The starting design was an antibody Fv lying across a patch of glycine- and isoleucine-rich loops on the cell shape determination protein CcmA from Sphingomonas. All structures and outcomes here come from computation, so they are plausible predictions that remain untested by experiment.

Target: MENIAGIINESVVVDHDTDLGGIVNGNVTVNPGCLLRLGGIVGGDVILQPGARLHMTGILNGRVVHV

Starting design: VH: QVQLVQSGAEVKKPGSSVKVSCKASGGSFSVYINGWVRQAPGQGLEWVGSVIPIVDMRNYARKFQGRVTITADKSSNIAYMELTSLRFEDTAVYYCARVEDDFDDWDSVLPGYAFDVWGQGTTVTVSS VL: QSALTQPPSASGSPGQSVTISCTGTYNDVEDEDYVSWYQQHAGKVPKLMIFEVNKRPSGVPDRFSGSKSGNTASLTVSGLQAEDEADYYCSSYVPRNNIVVFGGGTKLTVL

Computed backbone of the complex, before any changes:
Amino acid sequence: MENIAGIINESVVVDHDTDLGGIVNGNVTVNPGCLLRLGGIVGGDVILQPGARLHMTGILNGRVVHV
Amino acid sequence: QVQLVQSGAEVKKPGSSVKVSCKASGGSFSVYINGWVRQAPGQGLEWVGSVIPIVDMRNYARKFQGRVTITADKSSNIAYMELTSLRFEDTAVYYCARVEDDFDDWDSVLPGYAFDVWGQGTTVTVSS
Amino acid sequence: QSALTQPPSASGSPGQSVTISCTGTYNDVEDEDYVSWYQQHAGKVPKLMIFEVNKRPSGVPDRFSGSKSGNTASLTVSGLQAEDEADYYCSSYVPRNNIVVFGGGTKLTVL
Repeated sequence: MENIAGIINESVVVDHDTDLGGIVNGNVTVNPGCLLRLGGIVGGDVILQPGARLHMTGILNGRVVHV
Repeated sequence: QVQLVQSGAEVKKPGSSVKVSCKASGGSFSVYINGWVRQAPGQGLEWVGSVIPIVDMRNYARKFQGRVTITADKSSNIAYMELTSLRFEDTAVYYCARVEDDFDDWDSVLPGYAFDVWGQGTTVTVSS
Repeated sequence: QSALTQPPSASGSPGQSVTISCTGTYNDVEDEDYVSWYQQHAGKVPKLMIFEVNKRPSGVPDRFSGSKSGNTASLTVSGLQAEDEADYYCSSYVPRNNIVVFGGGTKLTVL
């Protein structure tokens, strides 16, 4: 489980199971089979590739997009 | 400790507009939610809407969609709520409120709209 | 209107405990680690007493506690004191819709 803190002003690709407690001012793409635990803030969309999972307790401005 | 000071009371006619300001001072965090909550005489608290400036996110209660605009000026630390097409039932005290976080820690999150600082309120009276 | 239901009133004698409930209409997906409780004395601004179901801000006495079971959150005020007489509101953030809802409020009377 990787951990992300702080403020990221660009889109992010999640390659491992990840706890996001920071802010992404962009999109977050979750690679196949990876889990995103979103506890922070995402300003764009969360893009779930096949087999990706989202556990959302934080704030999402955009949409959850299934690919 | 952040403090919120709101603009003064307003008396408005039906069909007009009101714009309430909320100036923040003393805060140390750039990441915050600024919310607006109203309370009609003898009634409960009602969320109007909020803004999260760092991600340019605004959300409004459905009953106010199309009549309310909430903005924040990051450089002056002033938030605004404008309500148009005023009706008698819009008579209320309008509070600004805020929650802040510095996001230095991976498990540091804004608690979901748990407003811990409140302005003194602005009374808006809609009367003909 | 509000999706959170509170009893309109509650009462207790000094030293006793009082519990105020806050029940949502339904949960869509995950649920609410984002229940807050506010205290409002007559003529005053609201004050945050509990956030994230059971956490207290600095300066709030530990006789105020929160809990949740199923779709009902509870505020418990133990060791009841005269200054606890106030209106109490629950609120919840609803991530699916990006909205905040407040309960209708409970007037707590200290007898």

Binder residues are marked HC (heavy chain) or LC (light chain), and numbering is sequential along each chain.

HC Val31, Ile54, Val55 and Phe103 covered the surface around target Ile7, Ile23 and Ile41, while HC Ile52, Met57 and Tyr113 joined LC Tyr93 around target Ile59. HC Trp106 reached target Asn3 and Ala5. LC Tyr34 and Asn98 hydrogen-bonded to the target backbone at Thr57 and Leu60, respectively.

## Candidate 1: LC Y93W/N98D

LC Y93W/N98D was predicted to impair binding severely relative to the start. The original residues had engaged target Ile59 and Leu60, but the mutant could not be placed reliably. Neither the larger ring nor the new charge could therefore be singled out.

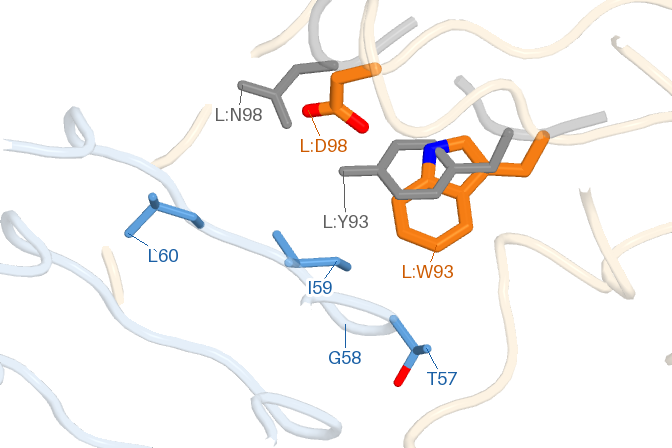
LC Y93W/N98D near target Ile59 and Leu60, with old side chains gray, new ones orange and target residues blue. Dashes in these pictures mark polar contacts in a single prediction; the description keeps to bonds found in a majority of the models.

## Candidate 2: HC Y113W, LC P95I

Pairing HC Y113W with LC P95I was predicted to impair binding. HC Tyr113 had rested against target Ile59, and LC Pro95 had grazed target Gly58. Crowding or a looser loop might have been responsible, but the modelled complex was too uncertain to tell.

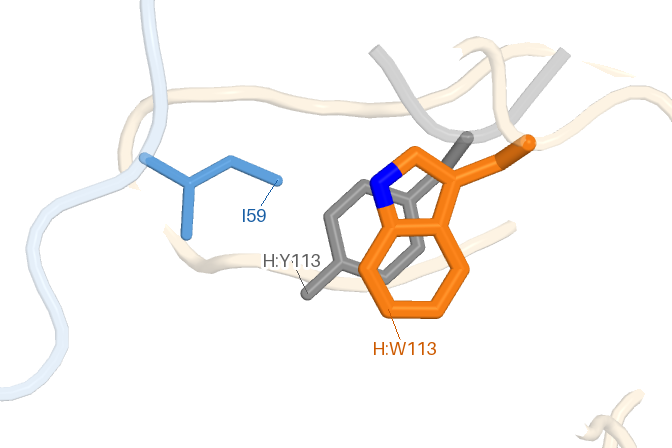
HC Y113W beside target Ile59.

## Candidate 3: HC D101F/F103P

HC D101F/F103P was predicted to improve binding and became the best design so far. HC Asp101 had made no lasting contact, whereas phenylalanine met target Ile23 and Ile41. HC Pro103 kept the main-chain hydrogen bond with target Gly6 and shifted its packing from target Ile41 toward Ile7.

The added hydrophobic coverage probably outweighed a lost hydrogen bond between HC Val55 and target Asn61, although neither mutation was tested alone.

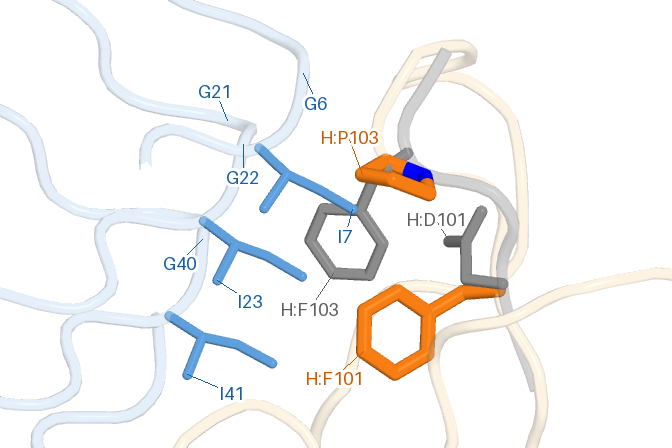
HC D101F/F103P with target Gly6, Ile7, Ile23 and Ile41.

## Candidate 4: HC F101E, LC Y93T

Against this new best, HC F101E with LC Y93T was predicted to impair binding greatly. Both positions let go of their target isoleucines, the Fv shifted, and HC Pro103 lost its hold on target Gly6 and Ile7. Smaller polar groups were presumably poor replacements for rings on this nonpolar surface.

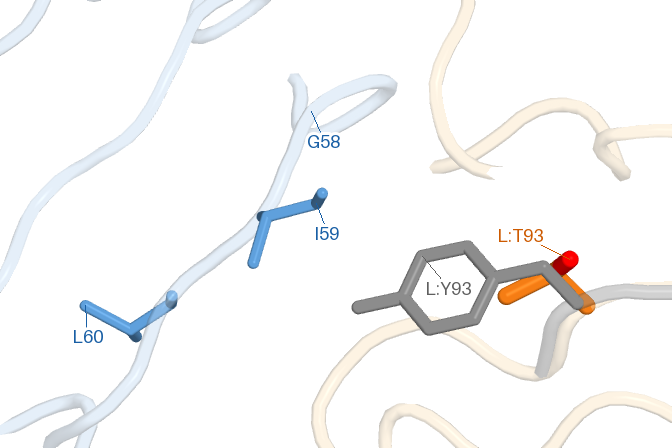
LC Y93T near target Gly58, Ile59 and Leu60.

## Candidate 5: HC I52L, LC Y93F

The combination of HC I52L and LC Y93F was predicted to impair binding. HC Leu52 reached target Ile41 as well as Ile59, but LC Phe93 only skimmed Ile59, and HC Ile54 left target Ile7. Even conservative substitutions apparently disturbed the fit.

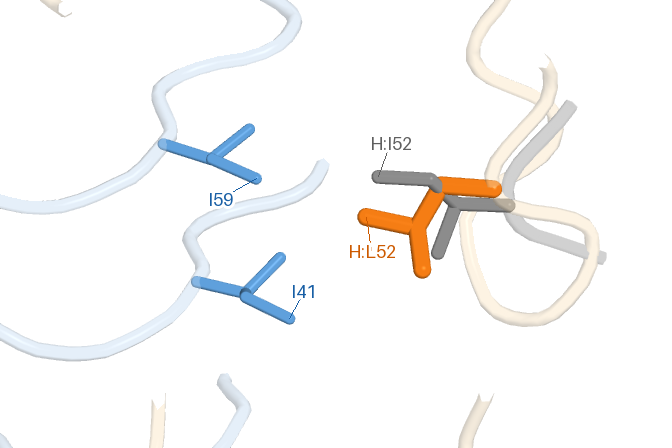
HC I52L with target Ile41 and Ile59.

## Candidate 6: HC P103N, LC Y93G

HC P103N plus LC Y93G impaired predicted binding. HC Asn103 kept none of proline's contacts with target Gly6, Ile7 and Ile23, and LC Gly93 had no side chain to offer target Ile59. The Fv moved, perhaps because both loops had become more flexible.

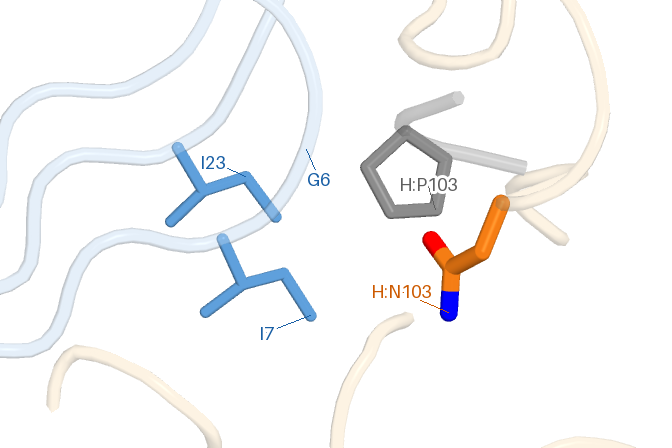
HC P103N near target Gly6, Ile7 and Ile23.

## Candidate 7: HC I54F/Y113A

HC I54F/Y113A was predicted to impair binding sharply. HC Phe54 touched target Ile7 and Ile23 but lost the backbone hydrogen bond to target Asn25, while HC Ala113 fell short of target Ile59. Either loss could have mattered.

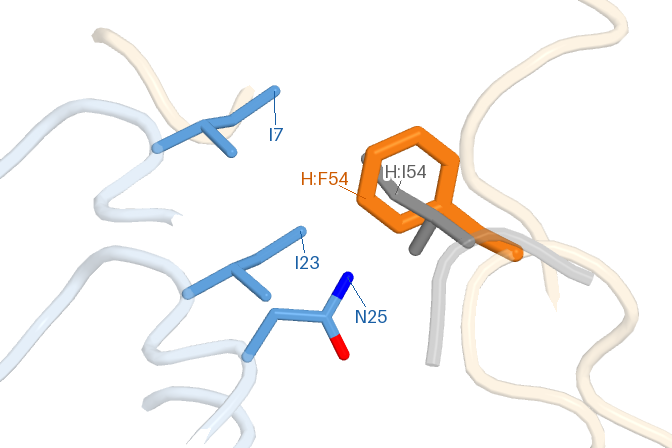
HC I54F with target Ile7, Ile23 and Asn25.

## Candidate 8: HC V55I/Y113R

Introducing HC V55I/Y113R was predicted to impair binding. HC Ile55 kept valine's contacts and added target Asn61, and HC Arg113 still lay against target Ile59. The contacts did not explain the result, though a charge beside isoleucine may have been costly.

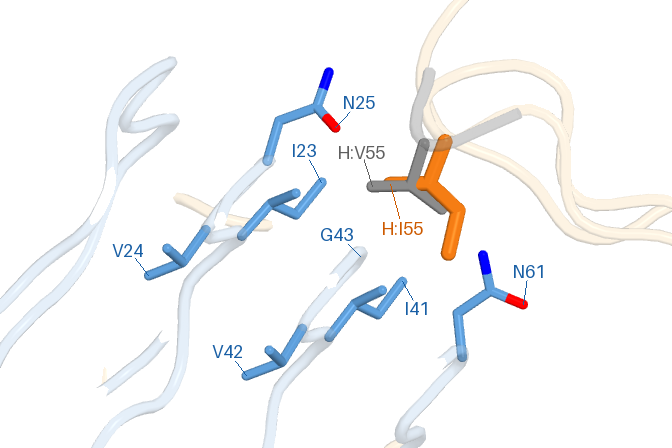
HC V55I near target Ile41, Gly43 and Asn61.

## Candidate 9: LC R96E/N98K

LC R96E/N98K was predicted to improve binding, and both mutations were carried forward. Where LC Asn98 had bonded to the backbone of target Leu60, the longer lysine lay along target Asn61 and bonded to the backbone of Asn61 and Gly62. Its amine plausibly suited exposed carbonyl oxygens.

LC position 96 had no persistent contact before or after, but its charge reversal could still have contributed. The gain came despite LC Tyr93 losing its packing against target Ile59.

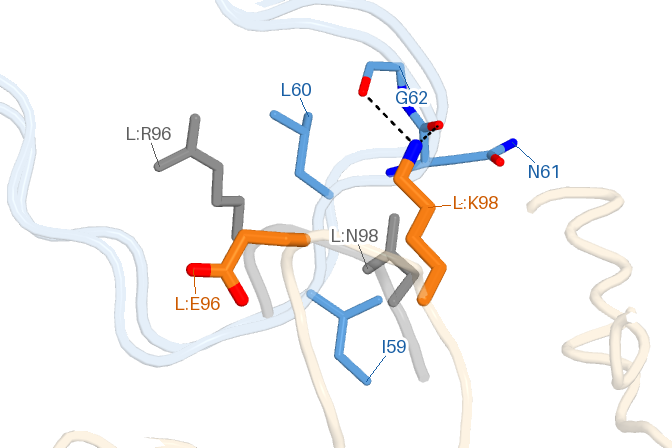
LC R96E/N98K with target Leu60, Asn61 and Gly62.

## Candidate 10: HC V55L, LC Y34D

Added to candidate 9, HC V55L and LC Y34D were predicted to impair binding. Leucine gained target Ile23, but neighbouring HC Ile54 lost its hydrogen bond to target Asn25. LC Asp34 also gave up tyrosine's packing and hydrogen bond at target Thr57.

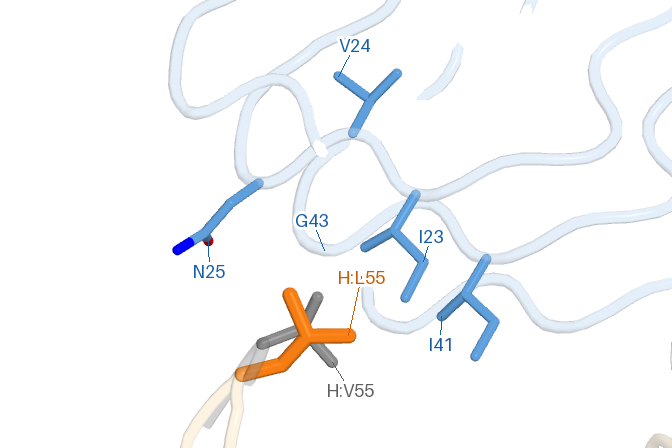
HC V55L near target Ile23, Asn25 and Ile41.

## Candidate 11: HC V55L/D104S

HC V55L/D104S was predicted to impair binding severely. Leucine touched the same residues as valine, and HC Ser104, like aspartate, merely brushed target Ala5 and Gly6. The bond from HC Ile54 to target Asn25 disappeared again, but the contacts left the size of the drop unexplained.

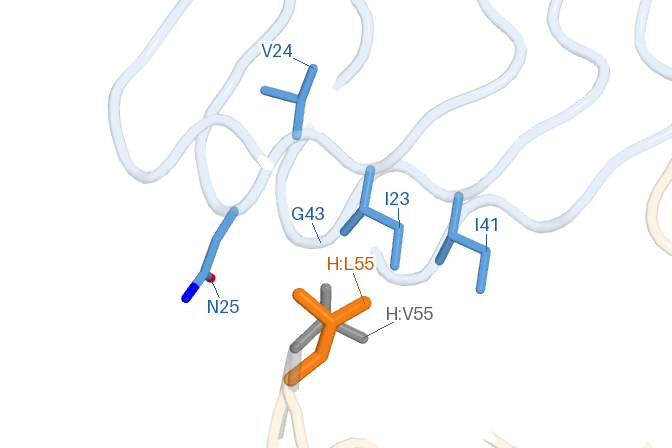
HC V55L with target Asn25, Ile41 and Gly43.

## Candidate 12: HC V55L/L110T

Predicted binding was impaired by HC V55L/L110T. HC position 110 stayed marginal to target Gly39 and Thr57, and HC Ile54 once more lost its bond to target Asn25. That recurrence with different partners suggested that HC Leu55 displaced the adjacent backbone.

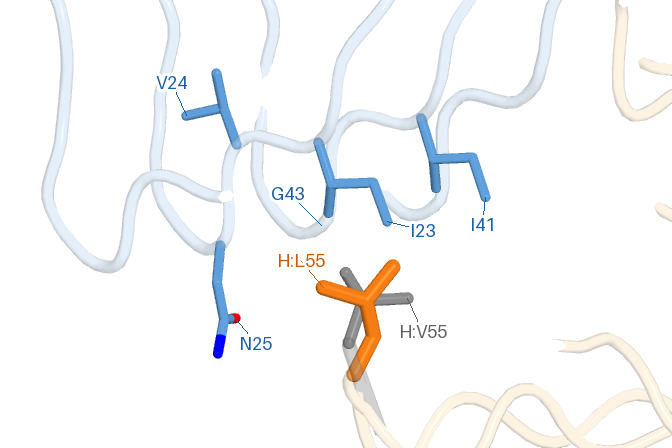
HC V55L beside target Ile23, Val24 and Asn25.

## Candidate 13: HC F101L/P111T

HC F101L/P111T was predicted to impair binding. HC Leu101 lost target Ile23 and scarcely reached Ile41, while HC Thr111 gave up proline's contact with Ile41. Leucine seemed too small to span what the phenyl ring had covered.

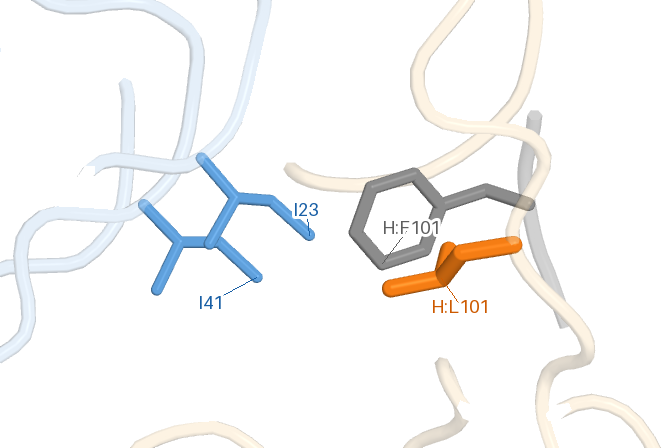
HC F101L with target Ile23 and Ile41.

## Candidate 14: HC V55M/L110A

The HC V55M/L110A pair was predicted to impair binding. Methionine retained target Ile41 but lost Asn25 and Gly43, and HC Ala110 fell out of contact. As with leucine at HC position 55, the bond from HC Ile54 to target Asn25 vanished, suggesting a poor fit for longer side chains.

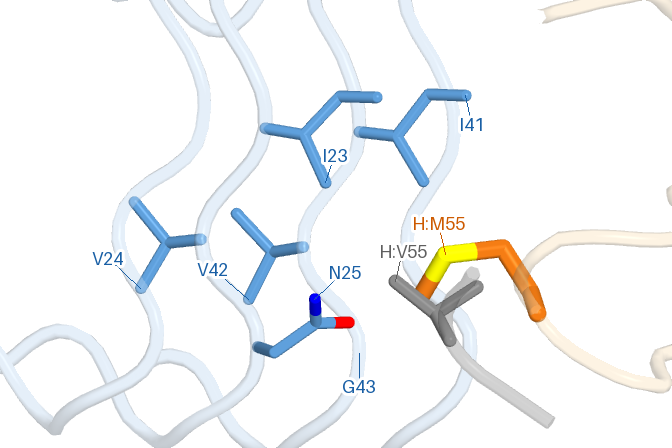
HC V55M near target Asn25, Ile41 and Gly43.

## Candidate 15: HC D104F/W106Y

HC D104F/W106Y was predicted to improve binding, replacing candidate 9 as the best design so far. HC Asp104 had hardly engaged the target, whereas phenylalanine settled against its Gly6 and Ile7. Glycine leaves the backbone accessible, which probably suited a flat ring.

HC Tyr106 kept tryptophan's contacts with target Asn3 and Ala5 but lost Gly21, and HC Val55 regained its hydrogen bond to target Asn61. The two mutations' contributions could not be separated.

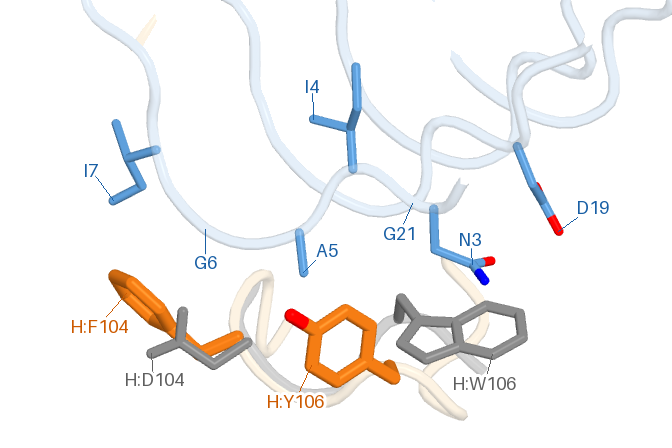
HC D104F/W106Y with target Asn3, Ala5, Gly6 and Ile7.

## Candidate 16: HC F101L/Y106F

On that background, HC F101L/Y106F was predicted to impair binding. Leucine again lost target Ile23 and only grazed Ile41. HC Phe106 left target Asn3 and Ala5, hinting that tyrosine's hydroxyl had helped position the ring.

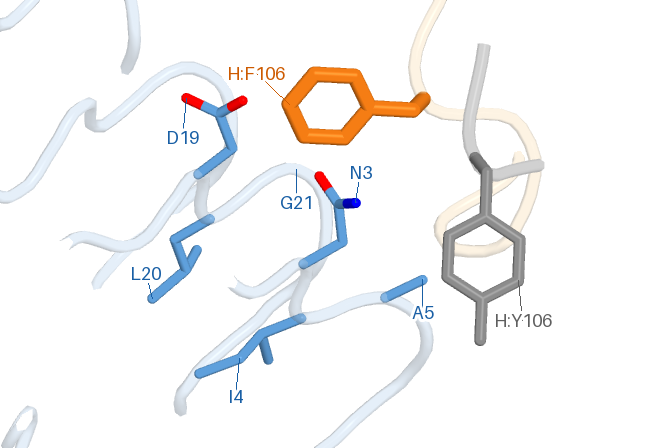
HC Y106F near target Asn3 and Ala5.

## Candidate 17: HC D56E, LC V94I

HC D56E with LC V94I was predicted to leave binding essentially unchanged and was not kept. HC position 56 stayed at the fringe of target Asn61, and LC position 94 stayed clear of the interface. HC Ile54 lost contact with target Ile7 without an evident net cost.

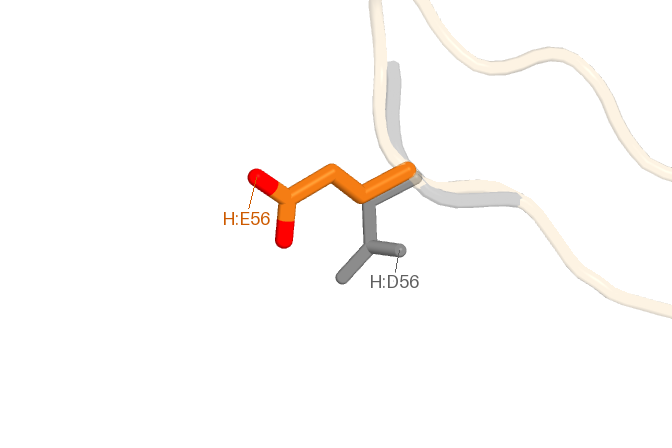
HC D56E, with no target residue near enough to be drawn.

## Candidate 18: HC V99Q/F104N

HC V99Q/F104N was predicted to impair binding. HC Asn104 lost target Ile7 and only brushed Gly6, consistent with a useful role for the ring. HC Tyr106 also lost target Ala5, and LC Tyr34 its bond to target Gly58. HC position 99 had no stable target contact in either form but may have acted indirectly.

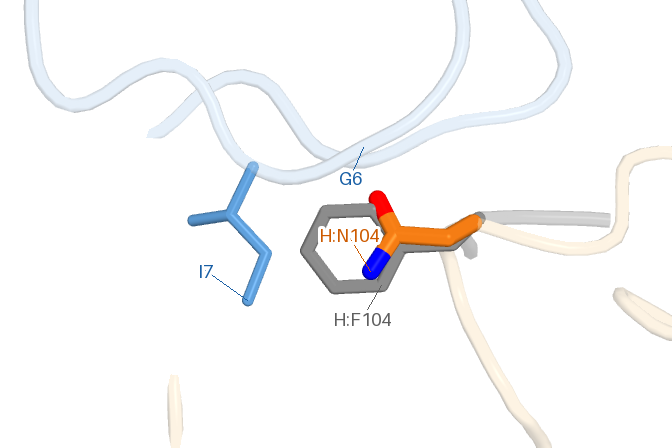
HC F104N beside target Gly6 and Ile7.

## The final design

Candidate 15 was the best overall and was predicted to bind far better than the start. It carried HC D101F/F103P/D104F/W106Y and LC R96E/N98K.

Final design: VH: QVQLVQSGAEVKKPGSSVKVSCKASGGSFSVYINGWVRQAPGQGLEWVGSVIPIVDMRNYARKFQGRVTITADKSSNIAYMELTSLRFEDTAVYYCARVEFDPFDYDSVLPGYAFDVWGQGTTVTVSS VL: QSALTQPPSASGSPGQSVTISCTGTYNDVEDEDYVSWYQQHAGKVPKLMIFEVNKRPSGVPDRFSGSKSGNTASLTVSGLQAEDEADYYCSSYVPENKIVVFGGGTKLTVL

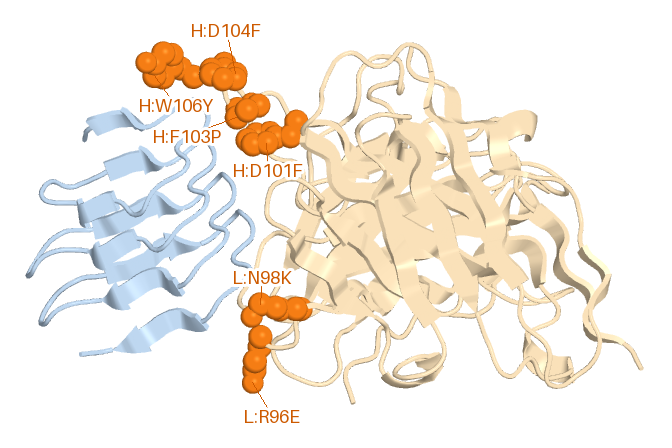
The final complex, with the target pale blue, the binder pale orange and mutated side chains as orange spheres.

The predictions favored hydrophobic cover over target Ile7, Ile23, Ile41 and Ile59, supported by hydrogen bonds to the target backbone. That meant phenylalanines at HC 101 and 104, proline at HC 103 and tyrosine at HC 106, alongside the branched aliphatic HC Ile52, Ile54 and Val55. HC Tyr113 covered target Ile59, while LC Tyr34 and Lys98 supplied donors long enough to reach the nearby backbone.

The predictions disfavored smaller or polar replacements for the phenylalanines, anything larger than valine at HC 55, and the substitutions tried at HC Tyr113, LC Tyr34 and LC Tyr93. Because all mutations came in pairs, the firmest warnings were the recurring ones: keep a ring spanning target Ile23 and Ile41, and avoid lengthening HC Val55 beside the hydrogen bond to target Asn25.